Side-chain swaps in a minibinder against an AMMECR1 domain-containing protein

The target was an AMMECR1 domain-containing protein from Eubacteriales: MSEEIAKKAIIETKAQVSDLDYGRYEPTALMRESSRLLFRIPVFLSHPSRLNSVQQMFVDAIILQIREALLFPRTLPISEQYPETPLTNIRRMILSSYGMVSLNLRQREVAFIQNNLNQPLTGTIWEGSPFAQIEPAMAYQYGLPLLLIRETGVEQNGIWSFGIGPFLILEWDSTAPDPINSFFAKNDWKSIFQNWTGQVRNGYYIQTEPPFQYSCSKDFD

The starting minibinder had this sequence: SKLKKRVEIIVNYLKSKGFVTSKQADLLLKMYDDIMKFKKDAYKYFKKNPDTSDEEKKRILEIIEERLMELLAYLIYLYEKGEANQ

Here is the predicted structure of the unmutated complex.
């Protein structure tokens, strides 16, 4: 093996990176990301763990949309079903993500008997997972770009109430004849999704811009 | 490509000097391949989304370039650390 060839490669590479002022760049973040990676910006995909077939097809399509936008969707399968799941894991996911897509999907059809004034309630509604309230609320507090999608018939309550926050809530009509393709064919999907991905990438750039790109502590050390 | 060969030469040299383990060498080469996959997928994305602005395309390509430069800088760091510890 020629040590001369290797030393030449090292010299050439050192010259290449010196123009970028790499300084005391911390490599640990790069190595952590590689185990899950395509070296892409992670986003938190919030959805229930128990899905019917149409819901699973929709989640799979959302995953594909996120991946095709050069992002990495992360999920927490435990968070959808069991309230004793540690909030620490949700917080950790949020702190290491640069945006959230939240899917508020039908989980239980309920009929309420009466309110706290003993007035009877009638009809039925669909409820989503309790974590469909918790996860986007925590992401909102942390300041992540939010893309909220509600399956038709799910109650518009909590963070999903009309006008409660500064975010658009898209409706997915799971009862449409072609429920997957009809959702993504809407003109508002493409513009809203592109705007959200732009916010995600901009937030990533602002938060993670390495010091060596602007001024190098190496030059002054 | 020339850059892939250069990365392979450096990684194999680091391994031959005992500066990295065989597993670490494989991980470094996988890191390079993953960055190149990101670049390939970015051009696929631009083709599928022709309305993507020139500024957004530049920003995406700058992220990929940053990933590559971070990997190359890390290879140099491993070399210099290994030489210092000889």
């Amino acid at each position: 093996m020629s040590e001369e060839i290797a030393k030449k490669a090292i010299i050439e590479t050192k010259a290449q990176v010196s123009d970028l002022d790499y300084g005391r760049y911390e490599p640990t973040a790069l190595m952590r990301e590689s185990s899950r990676l395509l070296f892409r910006i992670p986003v938190f995909l919030s959805h229930p763990s128990r899905l019917n077939s149409v819901q699973q097809m929709f989640v799979d399509a959302i995953i594909l949309q996120i991946r095709e936008a050069l992002l990495f969707p992360r999920t927490l399968p435990i968070s959808e079903q069991y309230p004793e799941t540690p909030l620490t894991n949700i917080r950790r996911m949020i702190l290491s993500s640069y945006g959230m897509v939240s899917l508020n999907l039908r989980q239980r059809e309920v009929a309420f008997i009466q309110n706290n004034l003993n007035q009877p309630l009638t009809g039925t509604i669909w409820e989503g997972s309790p974590f469909a309230q918790i996860e986007p609320a925590m992401a909102y507090q942390y300041g992540l770009p939010l893309l909220l999608i509600r399956e038709t018939g799910v109650e518009q309550n909590g963070i999903w109430s009309f006008g409660i926050g500064p975010f658009l809530i898209l409706e997915w009509d799971s009862t449409a004849p072609d429920p997957i393709n009809s959702f993504f064919a809407k003109n508002d999907w493409k513009s809203i999704f592109q705007n959200w991905t732009g916010q995600v990438r901009n937030g990533y750039y602002i938060q993670t811009e390495p010091p060596f790109q602007y001024s190098c502590s190496k030059d002054f050390d | 490509s020339k850059l892939k060969k250069r990365v392979e030469i450096i990684v194999n040299y680091l391994k031959s000097k005992g500066f990295v383990t065989s597993k670490q060498a494989d991980l470094l080469l996988k890191m390079y391949d993953d960055i190149m996959k990101f670049k390939k997928d970015a051009y696929k994305y631009f083709k599928k989304n022709p309305d993507t602005s020139d500024e957004e395309k530049k920003r995406i390509l700058e992220i990929i370039e940053e990933r590559l430069m971070e990997l190359l800088a890390y290879l140099i760091y491993l070399y210099e650390k290994g030489e210092a510890n000889q």

All structures and effects on binding described here were computed, and none was measured.

The first step put lysine in place of Glu62, a residue in the binder's third helix with no steady target contact. Predicted affinity was about the same, and the starting design was retained. Lys62 lay against target Tyr205 and formed a salt bridge with target Glu209, but the binder shifted, and contact changes elsewhere may have offset any benefit.

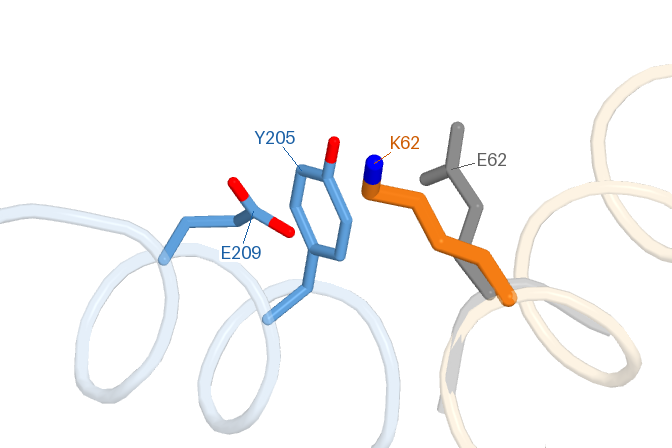
Lysine in place of binder Glu62 near target Tyr205 and Glu209, with the old side chain gray, the new one orange and target residues blue. Only one of the repeated predictions is pictured each time, with dashes for its possible hydrogen bonds; the text follows the consensus of the predictions, so the two can differ.

The next swap was leucine in place of Arg59, which hydrogen-bonded from the third helix to target Asn202. The calculation was indifferent, so the swap was set aside. Leu59 rested against target Tyr205, apparently trading a polar contact for a nonpolar one of similar worth.

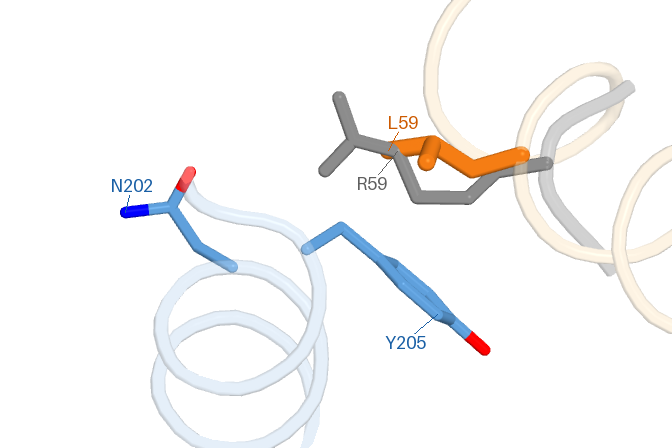
Leucine in place of binder Arg59, with target Asn202 and Tyr205.

In the binder's second helix, leucine was tried in place of Phe38, whose ring touched target Phe39, Arg40 and Leu70. This was expected to reduce affinity and was dropped. Leucine still met target Phe39 and Arg40 but missed Leu70, suggesting that it was too small to span the patch.

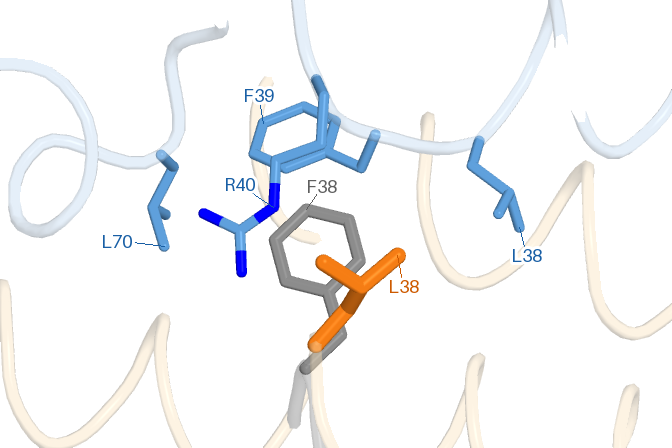
Leucine in place of binder Phe38, among target Leu38, Phe39, Arg40 and Leu70.

Methionine then went in place of Leu3, a first-helix residue that only grazed target Gln16. The result was a predicted gain, and this variant became the best design so far. Met3 likewise only brushed that glutamine, while binder Arg6 gained a hydrogen bond to target Thr13 and lost its salt bridge to target Glu12. These contacts did not clearly explain the gain.

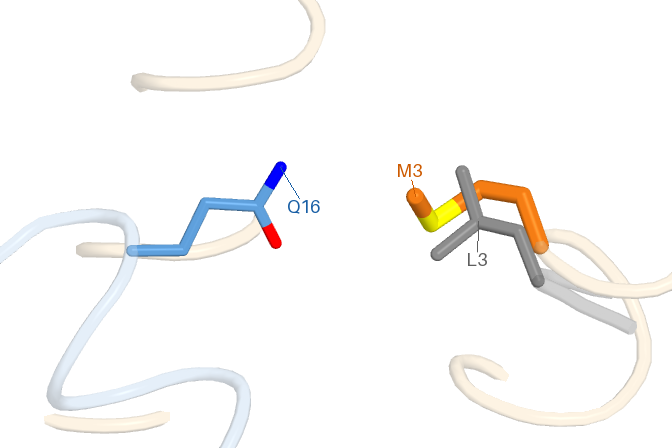
Methionine in place of binder Leu3, beside target Gln16.

With Met3 carried forward, the binder received glutamate in place of Ala73, which sat in the third helix against target Val17 and Tyr22. The calculation strongly disfavored the swap, and alanine stayed. Glu73 touched the valine but no longer the tyrosine. A longer, charged side chain probably fitted poorly in this largely nonpolar spot, where it would shed water without gaining a charged partner.

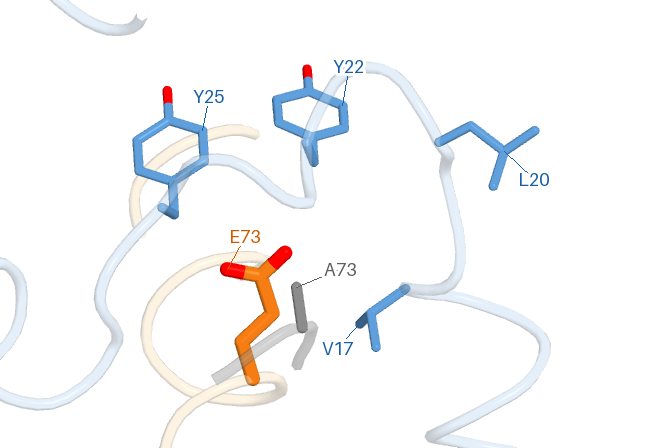
Glutamate in place of binder Ala73, with target Val17, Leu20, Tyr22 and Tyr25.

The following step placed isoleucine in place of Asp41, the second-helix residue that lay against target Arg40 and formed a salt bridge with it. A large predicted loss ruled the swap out. The variant could not be positioned reliably on the target, so its contacts were unknown. Isoleucine cannot pair with arginine's charge, making the missing salt bridge a likely cause.

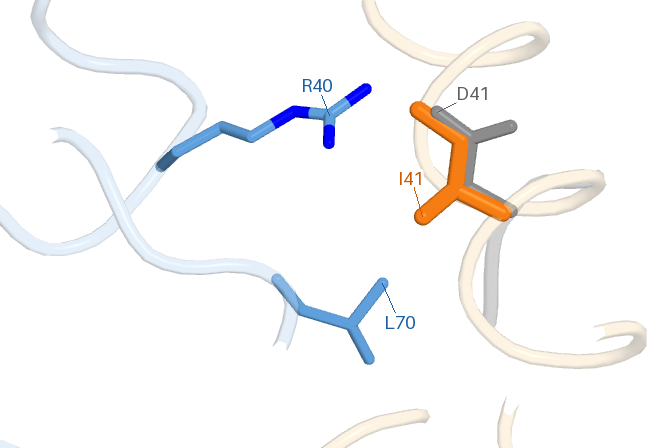
Isoleucine in place of binder Asp41, laid onto the earlier design's pose near target Arg40 and Leu70.

Alanine was next tried in place of Arg6, which reached from the first helix to hydrogen-bond with target Thr13 and Gln16. Affinity was expected to fall, so arginine remained. Ala6 scarcely reached target Ala9 and Thr13, and binder Ile10 and Tyr13 lost some of their packing. The long polar side chain may have helped seat the whole helix.

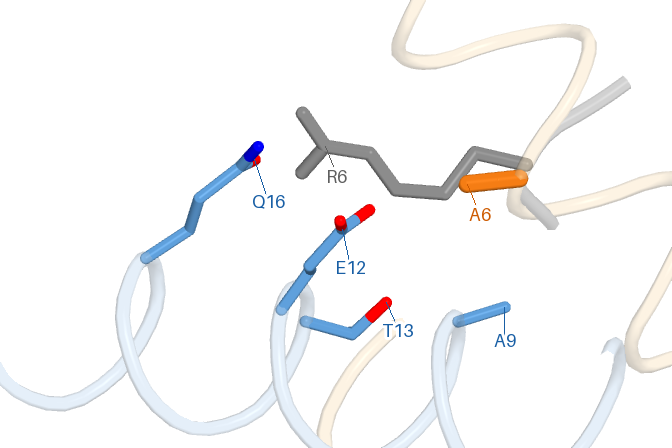
Alanine in place of binder Arg6, with target Ala9, Glu12, Thr13 and Gln16.

Two third-helix swaps then came together: leucine in place of Arg59, which bonded to target Asn202, and asparagine in place of Glu66, which skimmed target Tyr204 and Pro210. The pair was favored by the calculation, and both joined the best design so far. Leu59 lay against target Arg201 and Tyr205, and Asn66 hydrogen-bonded to target Glu209. A neutral amide plausibly suited that acidic neighbor better than glutamate had. Leucine alone had made little difference earlier, but asparagine was never tried alone, so the gain may have needed both.

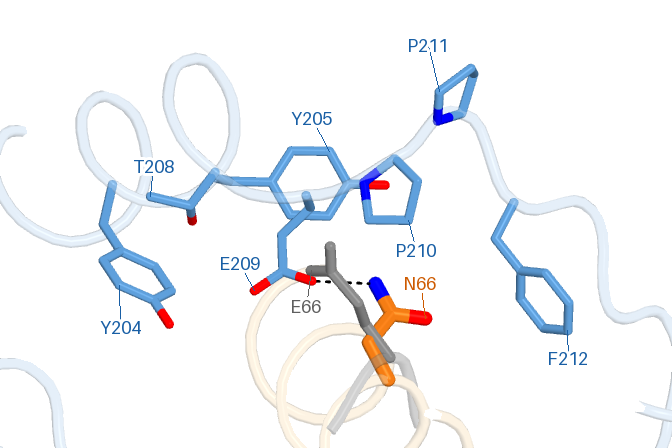
Asparagine in place of binder Glu66, near target Tyr204, Tyr205, Glu209 and Pro210.

On this design, lysine went in place of Leu71, a third-helix residue in contact with target Met31. The swap was expected to reduce affinity sharply and was discarded. No dependable model of the complex emerged. The likely difficulty was a charge placed where a hydrophobic side chain had covered the target's methionine.

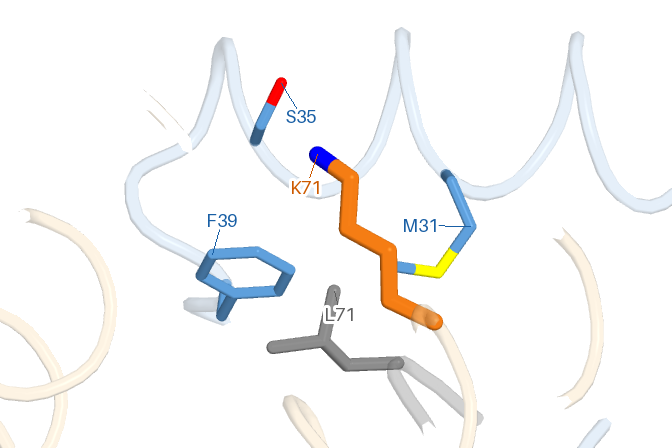
Lysine in place of binder Leu71, laid onto the earlier design's pose near target Met31, Ser35 and Phe39.

Another step put leucine in place of the binder's own Met31, which extended from the second helix to target Met31, Ser35 and Phe39. The calculation disfavored it, and methionine was kept. Leucine held on to target Phe39 and picked up Leu30, but left the target's methionine and serine. Its branched shape perhaps followed this surface less well than a flexible, unbranched chain.

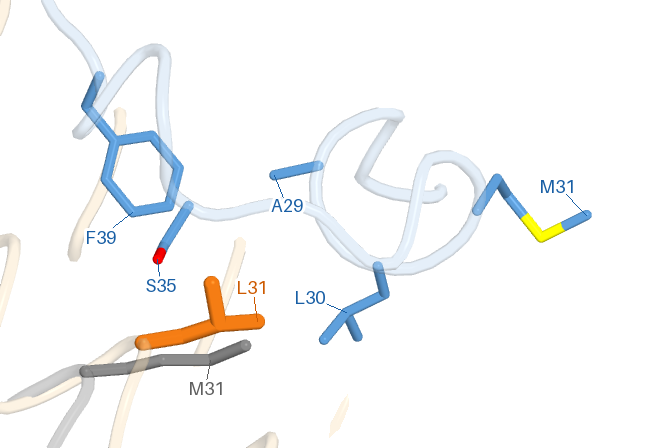
Leucine in place of binder Met31, with target Leu30, Met31, Ser35 and Phe39.

The third helix next received arginine in place of Glu56 and asparagine in place of Tyr74. The glutamate had formed a salt bridge with target Arg201, and the tyrosine had covered target Pro27, Thr28 and Met31. The predicted loss was large, and neither swap was kept. The binder's placement was too uncertain to reveal new contacts. Repulsion between arginines, removal of the aromatic ring, or both could have been responsible.

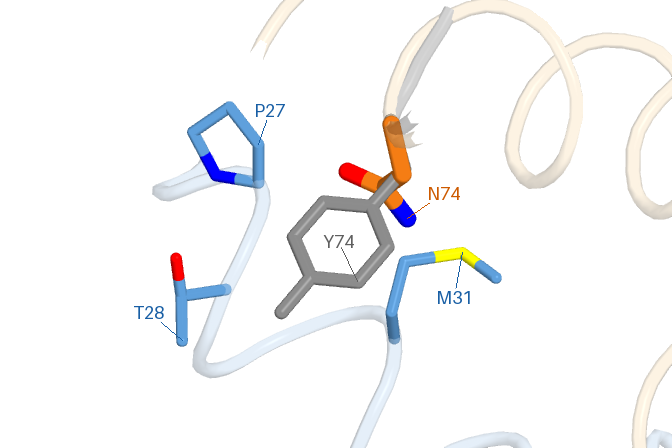
Asparagine in place of binder Tyr74, laid onto the earlier design's pose near target Pro27, Thr28 and Met31.

Serine was then tried in place of binder Phe38, still in contact with target Phe39, Arg40 and Leu70. This was heavily disfavored by the calculation and was dropped. Ser38 reached only target Phe39, with which binder Met31 and Ile35 lost contact. Leucine here had cost less than serine, a trend suggesting that the site rewarded nonpolar bulk.

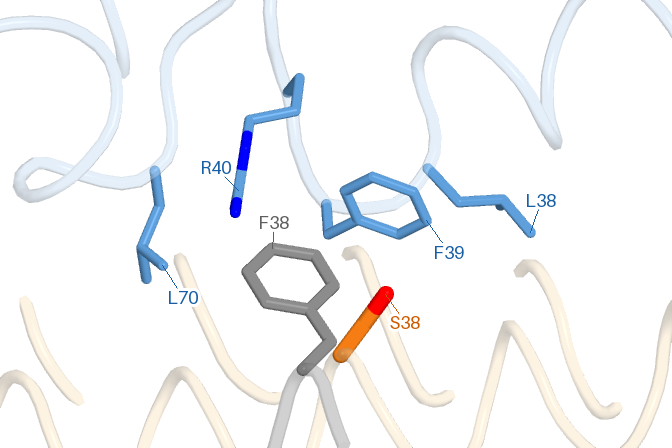
Serine in place of binder Phe38, among target Leu38, Phe39, Arg40 and Leu70.

The next step set histidine in place of Arg67 in the third helix. On the target, the arginine had touched Phe39, hydrogen-bonded to Tyr204 and formed a salt bridge with Glu209. The swap was expected to enhance affinity and entered the best design so far. His67 gave up those polar partners but stayed against target Phe39 and hydrogen-bonded to its backbone, while binder Tyr74 gained a hydrogen bond to target Thr28. A compact ring bonded to the main chain may have been a better anchor than a flexible arginine.

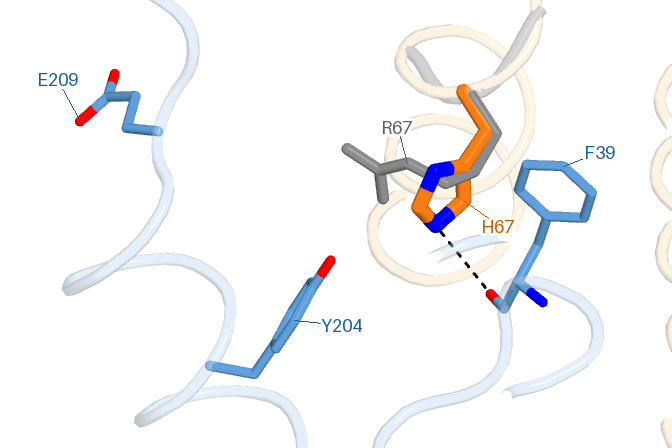
Histidine in place of binder Arg67, with target Phe39, Tyr204 and Glu209.

In the same helix, glutamine went in place of Met69, which by then leaned on target Phe212. A predicted loss followed, so methionine stayed. Gln69 left the ring and hydrogen-bonded to the target backbone at Gln16 and Ser18, and some first-helix contacts were lost as others formed. The new bonds apparently did not repay the lost nonpolar packing.

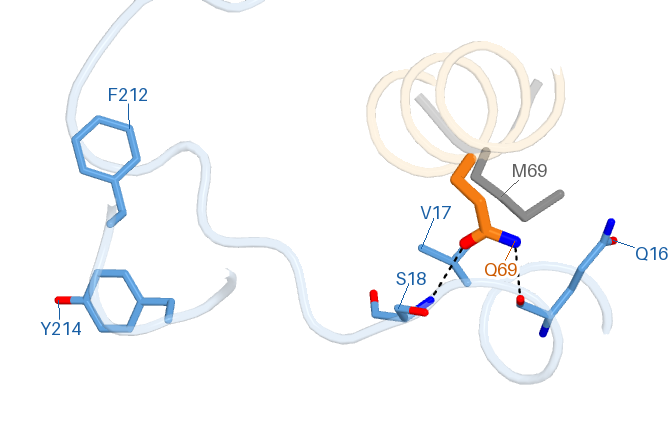
Glutamine in place of binder Met69, near target Gln16, Ser18 and Phe212.

A further step combined phenylalanine in place of binder Ile10, in the first helix, with isoleucine in place of Leu72, in the third. The former position had touched target Ala9, Ile10 and Thr13, and the latter target Thr13. The calculation disfavored the pair, and neither was adopted. Ile72 kept its contact, but Phe10 met only target Ile10, and binder Arg6 exchanged its hydrogen bonds for a salt bridge with target Glu12. The bulky ring may have disturbed the first helix, although the effects of the two swaps could not be separated.

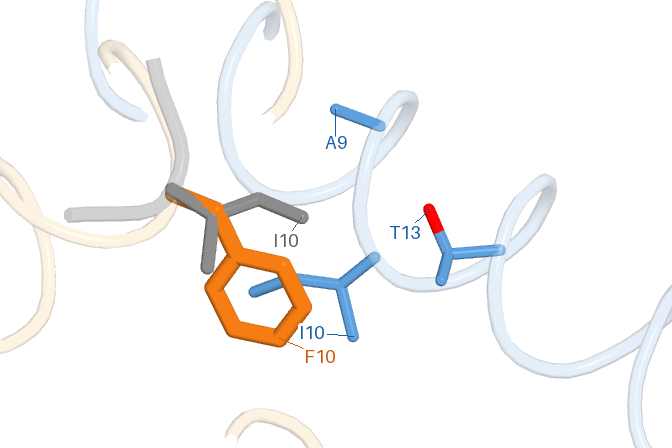
Phenylalanine in place of binder Ile10, with target Ala9, Ile10 and Thr13.

The best design overall carried Met3, Leu59, Asn66 and His67. Its interface was modeled with confidence, and it showed a large predicted gain over the start.

Its sequence was: SKMKKRVEIIVNYLKSKGFVTSKQADLLLKMYDDIMKFKKDAYKYFKKNPDTSDEEKKLILEIIENHLMELLAYLIYLYEKGEANQ

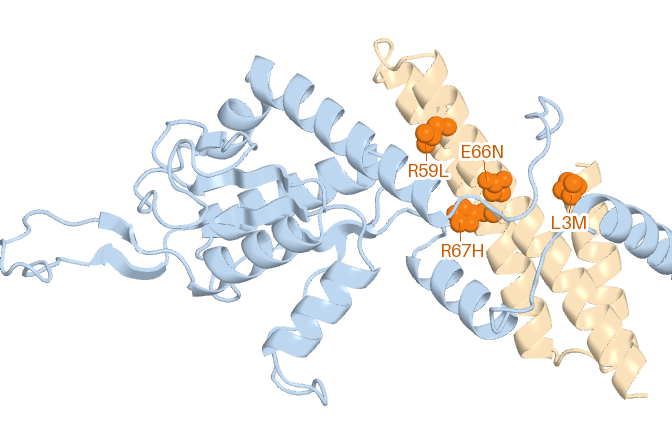
The final complex, with the target pale blue, the binder pale orange and the side chains that differ from the start as orange spheres.

Against this target, the predictions favored nonpolar side chains of well-matched size and shape. Around target Met31, Phe39 and Leu70, these were an aromatic ring at binder position 38, methionine at 31 and leucine at 71. They also favored methionine at 69 against target Phe212 and a small alanine at 73 against target Val17. The preferred polar residues were aspartate at 41 for target Arg40, arginine at 6 for target Thr13 and Gln16, and histidine at 67 for the backbone of target Phe39. Binder Leu59 and Asn66 were favored together, and Met3 for no evident structural reason. Support for binder Glu56, Tyr74, Ile10 and Leu72 came only from their contacts and from paired swaps. The predictions argued against shrinking binder Phe38 or Arg6, removing the acid that faced target Arg40, and putting charged or polar groups where nonpolar side chains met the target.